This site on the PucR C-terminal helix-turn-helix domain-containing protein from an unclassified Microbacterium posed a problem of mixed charge. Acids and arginines sat side by side, close to small hydrophobic patches on helices, so a charge that suited one residue could repel its neighbour. The binder was an antibody Fv.

Target sequence: MLAPVVAYDDERRGDLLDVLSALVAHPGNRSAAAAASHLSRSVFYQRLAVIGEMLEVDLDDGETLAALHLALLARRSAVPVT

Starting Fv: VH: DVQLQESGPSLVKPSQTLSLTCSVTGDVESILYLSWIRKFPGNRLEYMGFVFRRGKAQYNPSLKSRISITRDTSKNQYYLDLNSVTTEDTATYYCANGDLVYWGQGTLVTVSA VL: DIVLTQSPATLSVTPGNSVSLSCRASQSVRYRLHWYQQKSHESPRLLIKYADRLQSGIPSRFSGSGSGTDFTLSINSVETEDFGMYFCQQSWDFPQTFGGGTKLEIK

Backbone model:
């Protein structure tokens, strides 16, 4: 689910994963999410538009946010096996 | 890789609408959003706006009351409409992919009575 | 809008010498600064993306550096094909903006 966002950030030194993490951490409060990401509201909303378009989802949809939250938690908990 | 090509009139009268088409071929599915850029005489470049693959657009505030950027999904074509043009809108117009990596050849549009 | 100021406006160089072009942003764009070359009657060509990443197909004599507000495009051992206009462009905040350009010309 997150692979397109990870690839985009890696190629572009991007901040989309951080933006998404801030969004799911502040459900229903886009102003708090923007502040937590250390981005202006303009930059934050522009990044959300890119994420929604890239993943072909509605970031206002609660089930979508829950799935993304779970995916982010799973990614953060991943430990290299070597 | 994608190929982009602008088409439309090269001469437009003041107060009319400037209408351009960007035709896209090649890896058309790689385009997340399509941008329009113009270059004025004197080498000043202006980013005009873009449209996402699913149809939402964002416009430079300097143009927002006059500009429309749209797409036709069945034709792999993107459109620029600029209303109420003046001689100040004389420029070379480009379409480009969202990362501004692939550009059309550009088309010079002259606004003159 | 984020203003990008390029200097110098014109840079005269003898082929074989090295040059540096400056771009300064009115506020931090982090690494979202890109460099383009444009020759007469051609479309802009991307040289450097994200401050220092060389675009595929661009000669290694081009390099970029900087972050935040101060950026440099370097051309090591300029060749005759390198003469033309150079623009910086930021993609940090909408609308994206371009610098006023630097003309690289033969001395």
């Amino acid at each position: 689910m997150l692979a397109p966002v990870v690839a985009y950030d890696d190629e572009r030194r991007g901040d989309l994963l951080d933006v998404l993490s801030a969004l799911v951490a502040h459900p229903g409060n886009r102003s708090a999410a923007a502040a937590a990401s250390h981005l202006s509201r303009s930059v934050f909303y522009q990044r959300l538009a890119v994420i929604g378009e890239m993943l072909e989802v509605d970031l206002d949809d609660g089930e979508t946010l829950a799935a993304l939250h779970l995916a982010l938690l799973a990614r953060r908990s991943a430990v290299p096996v070597t | 890789d994608v190929q982009l090509q602008e088409s439309g009139p090269s001469l437009v009268k003041p107060s009319q609408t400037l209408s351009l088409t960007c035709s896209v071929t090649g890896d058309v599915e790689s385009i997340l959003y399509l941008s329009w850029i113009r270059k004025f005489p004197g080498n000043r470049l202006e980013y005009m706006g873009f449209v996402f693959r699913r149809g939402k657009a964002q416009y430079n505030p300097s143009l927002k009351s006059r500009i429309s950027i749209t797409r036709d999904t069945s034709k792999n074509q993107y459109y620029l409409d600029l209303n109420s043009v003046t001689t100040e809108d004389t420029a070379t117009y480009y379409c480009a992919n969202g990362d501004l990596v692939y550009w059309g050849q550009g088309t010079l549009v002259t606004v003159s009575a | 809008d984020i203003v990008l100021t390029q200097s110098p406006a014109t840079l005269s160089v003898t082929p074989g010498n090295s040059v540096s072009l400056s771009c300064r942003a009115s506020q931090s764009v982090r690494y979202r600064l890109h460099w383009y070359q444009q020759k007469s009657h051609e479309s802009p060509r991307l040289l450097i993306k994200y401050a220092d990443r060389l675009q595929s197909g661009i000669p290694s004599r081009f390099s970029g550096s900087g972050s935040g507000t101060d950026f440099t495009l370097s051309i090591n051992s300029v060749e005759t094909e390198d003469f033309g206009m150079y623009f910086c462009q930021q993609s940090w905040d909408f609308p994206q903006t371009f610098g006023g350009g630097t003309k690289l010309e033969i001395k």

All structures were modelled, and every shift in binding was a computed prediction that no experiment confirmed. Heavy- and light-chain residues carry the prefixes H: and L: and are numbered sequentially along each chain, while unprefixed residues belong to the target. Each round mutated the template, meaning the best design up to that point, and was compared with it.

In round 1, H:F52H/L:D52N was predicted to impair binding severely. In CDR-H2, H:Phe52 had packed against Ala49, Val50 and Glu53, and in CDR-L2, L:Asp52 had formed a salt bridge with Arg13. The variant could not be placed reliably on the target. A more polar ring on a hydrophobic patch, the loss of a charge pair, or both could have been responsible.

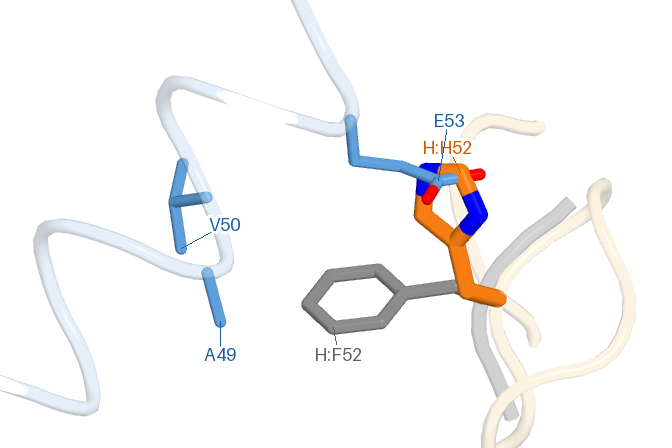
H:F52H laid onto the template's pose beside Ala49, Val50 and Glu53, with the old side chain gray, the new one orange and target residues blue. Here and below, any dashes link polar atoms that lie close in one sampled model; some don't hold up in repeat predictions, and the text doesn't count them.

Following H:R54D/L:Y31E in round 2, the target was expected to be bound far worse than by the template. H:Arg54 had paired with Glu53, packed against Glu53 and Glu56, and hydrogen-bonded to the Gly52 backbone. L:Tyr31 in CDR-L1 had rested on Arg13. No dependable pose emerged. An aspartate facing two glutamates plausibly caused repulsion, though the mutations were not separated.

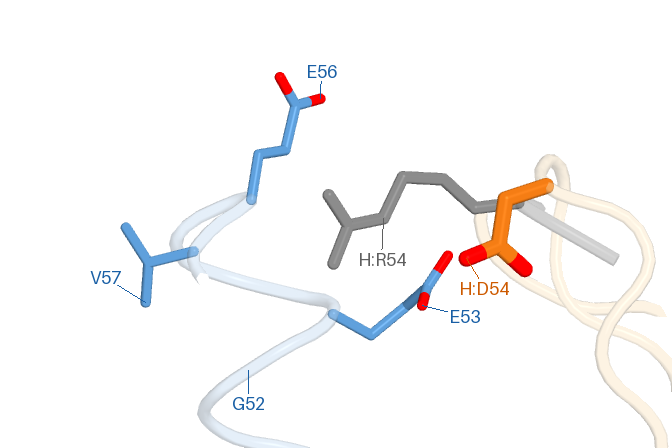
H:R54D laid onto the template's pose near Gly52, Glu53, Glu56 and Val57.

Round 3, L:Y50R/L:F94I, pushed predicted binding sharply downward. L:Tyr50 had packed on Arg12, whereas L:Phe94 in CDR-L3 had only grazed Gln46. The modelled complex became uncertain. A new positive charge beside Arg12 and Arg13 was a likely cause, but the isoleucine may have contributed.

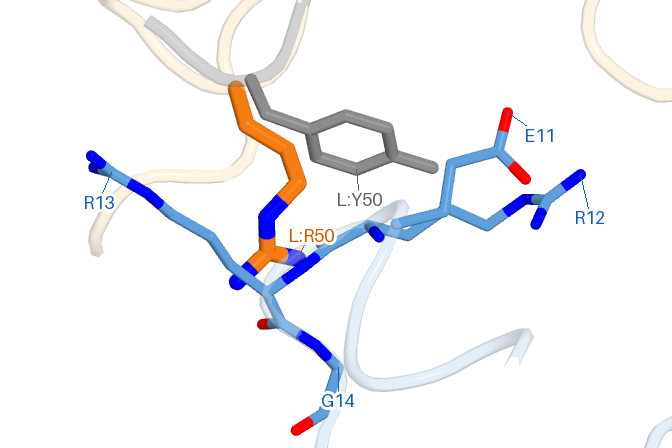
L:Y50R laid onto the template's pose near Glu11, Arg12 and Arg13.

For L:R32S/L:Y50S in round 4, the computed effect on binding was favorable. L:Arg32 had formed a salt bridge with Asp15 but also lay close to the like-charged Arg47, and its serine replacement made no lasting contact. L:Ser50 exchanged the tyrosine's packing on Arg12 for a hydrogen bond to that residue's backbone. Elsewhere, H:Arg54 lost a backbone hydrogen bond to Glu53. Relief of repulsion and a closer polar fit may have outweighed the losses, although neither serine was tested alone. The pair became part of the template.

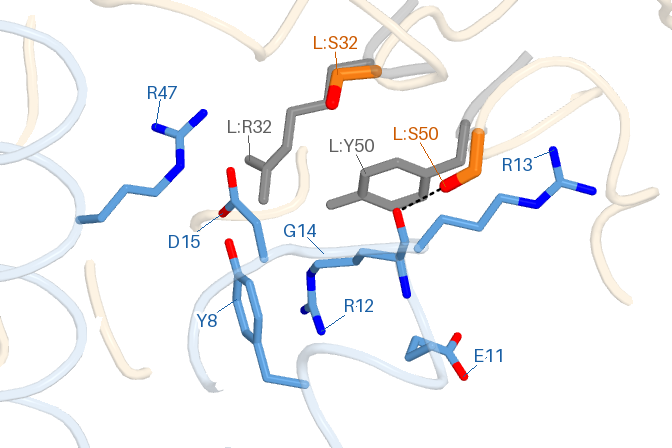
L:R32S/L:Y50S with target residues including Arg12, Arg13, Asp15 and Arg47.

H:R54Y, in round 5, was predicted to be a major impairment. The arginine's salt bridge to Glu53, hydrogen bond to Gly52 and packing on Glu53 and Glu56 gave way to a model with no trustworthy placement. This single mutation suggested that bulk and a hydroxyl could not replace a long, positively charged side chain at this acidic patch.

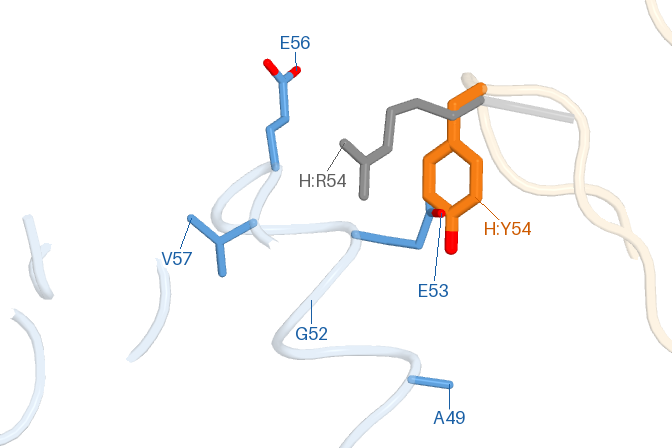
H:R54Y laid onto the template's pose near Gly52, Glu53 and Glu56.

After H:F52P/L:Y31I in round 6, the Fv was expected to bind much less well than the template. Both mutations removed aromatic rings, one from Ala49, Val50 and Glu53 and the other from Arg13, and the resulting pose was unreliable. Proline might also have distorted CDR-H2.

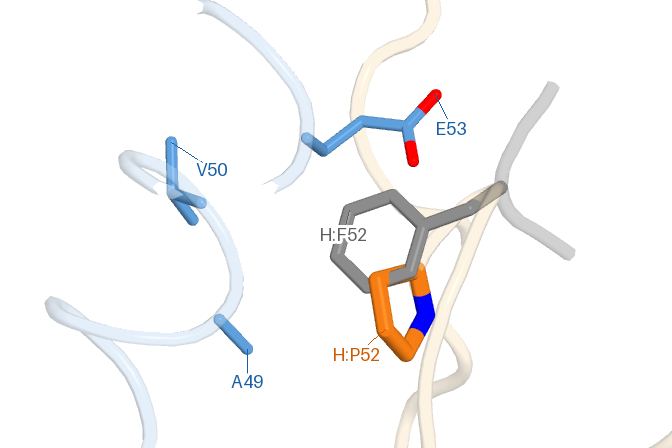
H:F52P beside Ala49, Val50 and Glu53.

In round 7, H:D99E left predicted binding about where it was. H:Asp99 in CDR-H3 had formed a salt bridge with Arg12. The longer glutamate packed against that arginine instead, and L:His34 gained a hydrogen bond to it. The exchange appeared roughly even, and the template kept its aspartate.

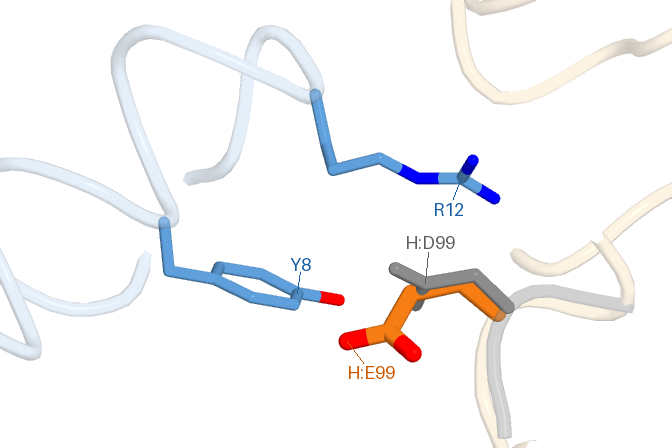
H:D99E beside Tyr8 and Arg12.

Round 8 introduced L:S50P/L:W92T, whose modelled effect on binding was strongly unfavorable. L:Ser50 had hydrogen-bonded to the Arg12 backbone, while L:Trp92 in CDR-L3 had covered Leu39 and Val43 and made a backbone hydrogen bond to Arg47. The variant found no convincing pose. Proline lacks the serine hydroxyl and threonine offers far less nonpolar surface than tryptophan, so either could have mattered.

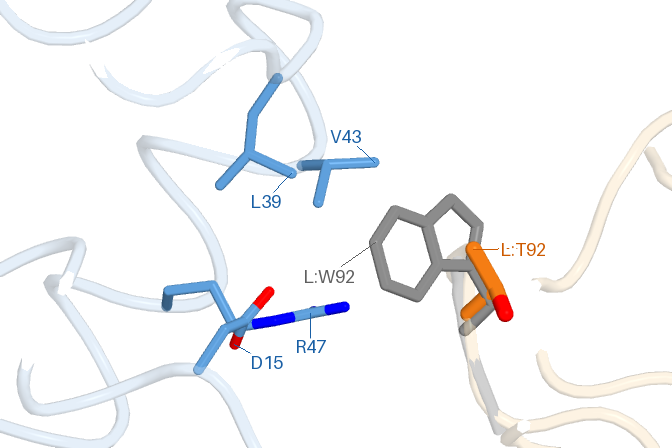
L:W92T laid onto the template's pose near Leu39, Val43 and Arg47.

H:R53K/H:R54G, in round 9, came out as a large predicted impairment. In the template, H:Arg53 paired with Glu56 and H:Arg54 with Glu53. The lysine only brushed Glu53, and the glycine offered just a backbone hydrogen bond to it. New packing of H:Asp99 on Arg12 apparently did not make up for the lost salt bridges.

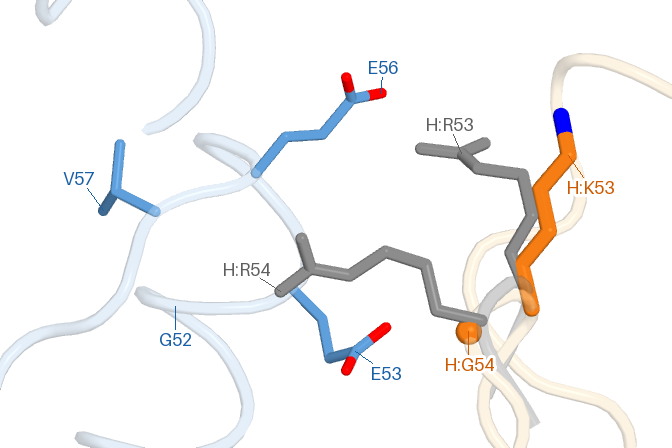
H:R53K/H:R54G near Gly52, Glu53, Glu56 and Val57.

With H:R54Y/H:D99E in round 10, the target was expected to be held far more weakly than by the template. The original residues had bridged to Glu53 and Arg12, respectively, and the variant had no well-defined pose. Given rounds 5 and 7, the tyrosine was the probable cause, and the glutamate did not rescue it.

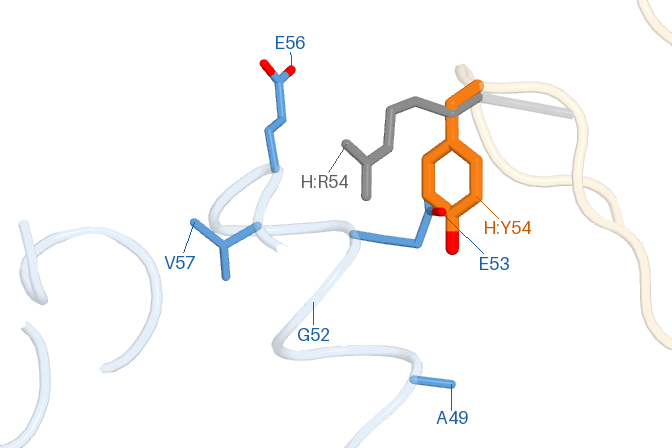
H:R54Y laid onto the template's pose near Gly52, Glu53 and Glu56.

Round 11, H:Y33K, moved predicted binding upward. Neither tyrosine nor lysine at this CDR-H1 position touched the target consistently. However, H:Arg54 regained its backbone hydrogen bond to Glu53, and both L:Asp93 and the backbone of L:Phe94 gained hydrogen bonds to Gln46. The effect seemed indirect, perhaps a change in how the loops settled. H:Lys33 was carried forward.

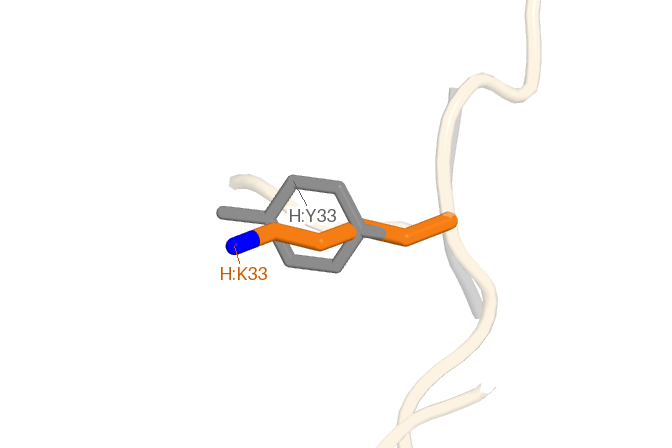
H:Y33K, with no target residue close enough to be drawn.

On this template, H:D99E in round 12 had a neutral computed effect on binding. The aspartate had paired with Arg12 while sitting near the like-charged Glu11. The glutamate packed on Arg12 and made a backbone hydrogen bond to it, and L:His34 also bonded to Arg12. Framework residue L:Lys49 gained packing on Glu11 and lost its unfavorable proximity to Arg12, but L:Arg53 lost a hydrogen bond to the Glu11 backbone. These changes seemed to cancel, and the mutation was not kept.

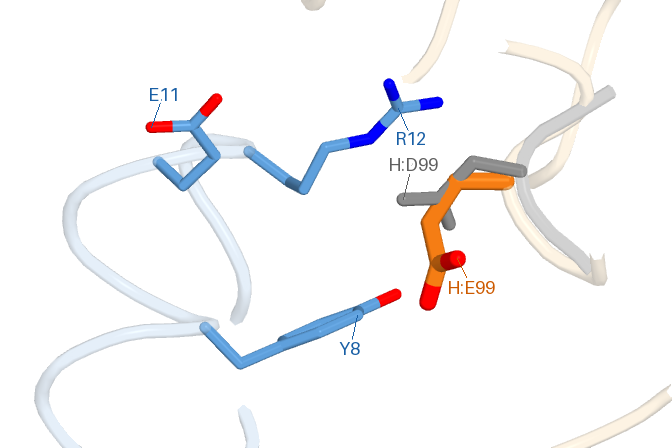
H:D99E beside Tyr8, Glu11 and Arg12.

In round 13, H:D99E/L:Q96E was a predicted improvement. H:Glu99 again replaced the Arg12 salt bridge with packing, and the like-charge approaches of H:Asp99 to Glu11 and L:Lys49 to Arg12 disappeared. Position L:96 in CDR-L3 had no stable target contact before or after. Since H:D99E alone had been neutral, the gain pointed to L:Q96E or to the combination, although the contacts did not explain it. Both mutations entered the template.

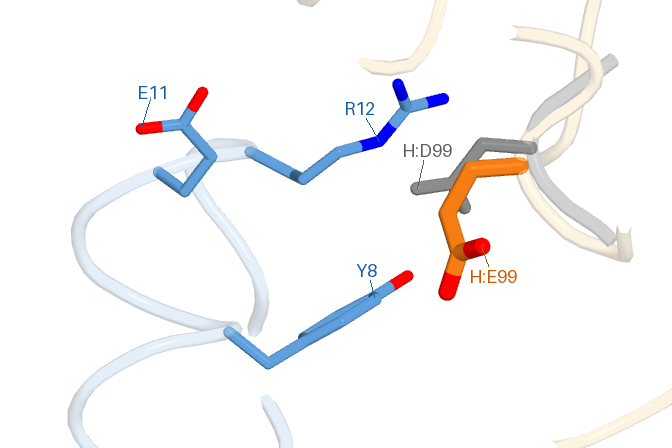
H:D99E near Tyr8, Glu11 and Arg12.

Following L:Y31W in round 14, the Fv was expected to bind about as well as the template. Tryptophan packed on Arg13 as tyrosine had, consistent with either aromatic face suiting the arginine. The template retained L:Tyr31.

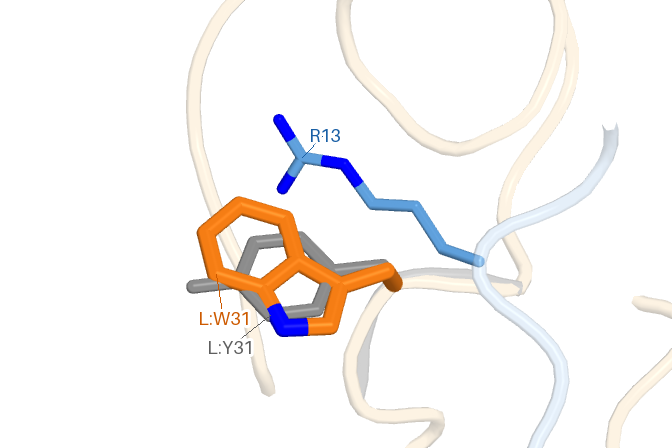
L:Y31W beside Arg13.

Round 15, L:Y31R/L:S50Y, drove predicted binding steeply downward. L:Arg31 put a positive charge next to Arg13, where the aromatic ring had packed. L:Tyr50 still packed on Arg12 but lacked the serine's backbone hydrogen bond to it and its packing on Arg13. H:Glu99 gained a salt bridge with Arg12, while L:Lys49 lost one with Glu11. Repulsion and the return of a bulky side chain were both plausible causes, and the template was unchanged.

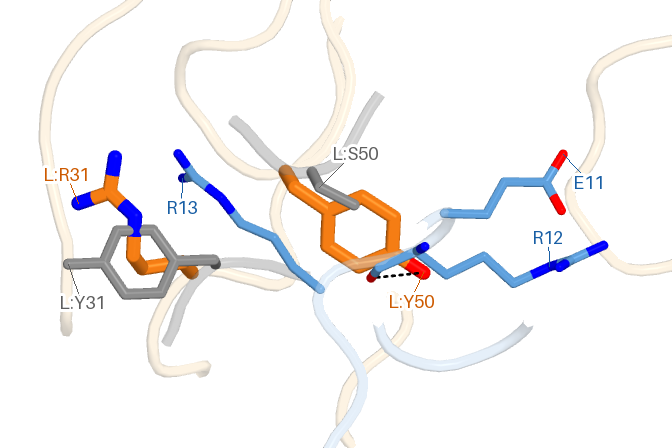
L:Y31R/L:S50Y near Glu11, Arg12 and Arg13.

The best design overall came from round 13 and carried H:Y33K/H:D99E/L:R32S/L:Y50S/L:Q96E. It was predicted to bind far better than the starting Fv, with a confidently modelled interface.

Final Fv: VH: DVQLQESGPSLVKPSQTLSLTCSVTGDVESILKLSWIRKFPGNRLEYMGFVFRRGKAQYNPSLKSRISITRDTSKNQYYLDLNSVTTEDTATYYCANGELVYWGQGTLVTVSA VL: DIVLTQSPATLSVTPGNSVSLSCRASQSVRYSLHWYQQKSHESPRLLIKSADRLQSGIPSRFSGSGSGTDFTLSINSVETEDFGMYFCQQSWDFPETFGGGTKLEIK

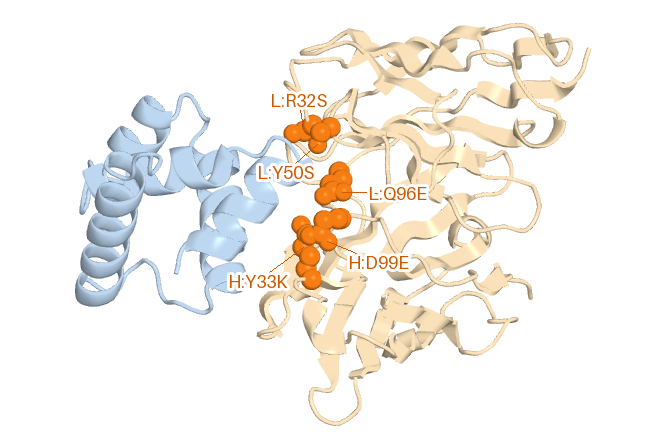
The whole final complex, with the target pale blue, the binder pale orange and side chains that differ from the start as orange spheres.

Taken together, the predictions favored arginines facing Glu53 and Glu56, most clearly H:Arg54, supported by H:Arg53. They favored large nonpolar side chains on the helical patches: H:Phe52 on Ala49 and Val50, and L:Trp92 on Leu39 and Val43, although both were only replaced alongside other mutations. H:Leu32 packed on Met54 but was never varied.

Around Arg12 and Arg13, the preferred arrangement was an aromatic ring at L:31, a small hydroxyl side chain at L:50, and acids at L:52 and H:99, where aspartate and glutamate were comparable. Serine at L:32, lysine at H:33 and glutamate at L:96 belonged to the favored design without steadily touching the target. The predictions argued against removing the charge at H:54 and, less directly, against adding arginines beside Arg12 and Arg13, stripping the aromatic contacts, or placing proline at H:52 or L:50.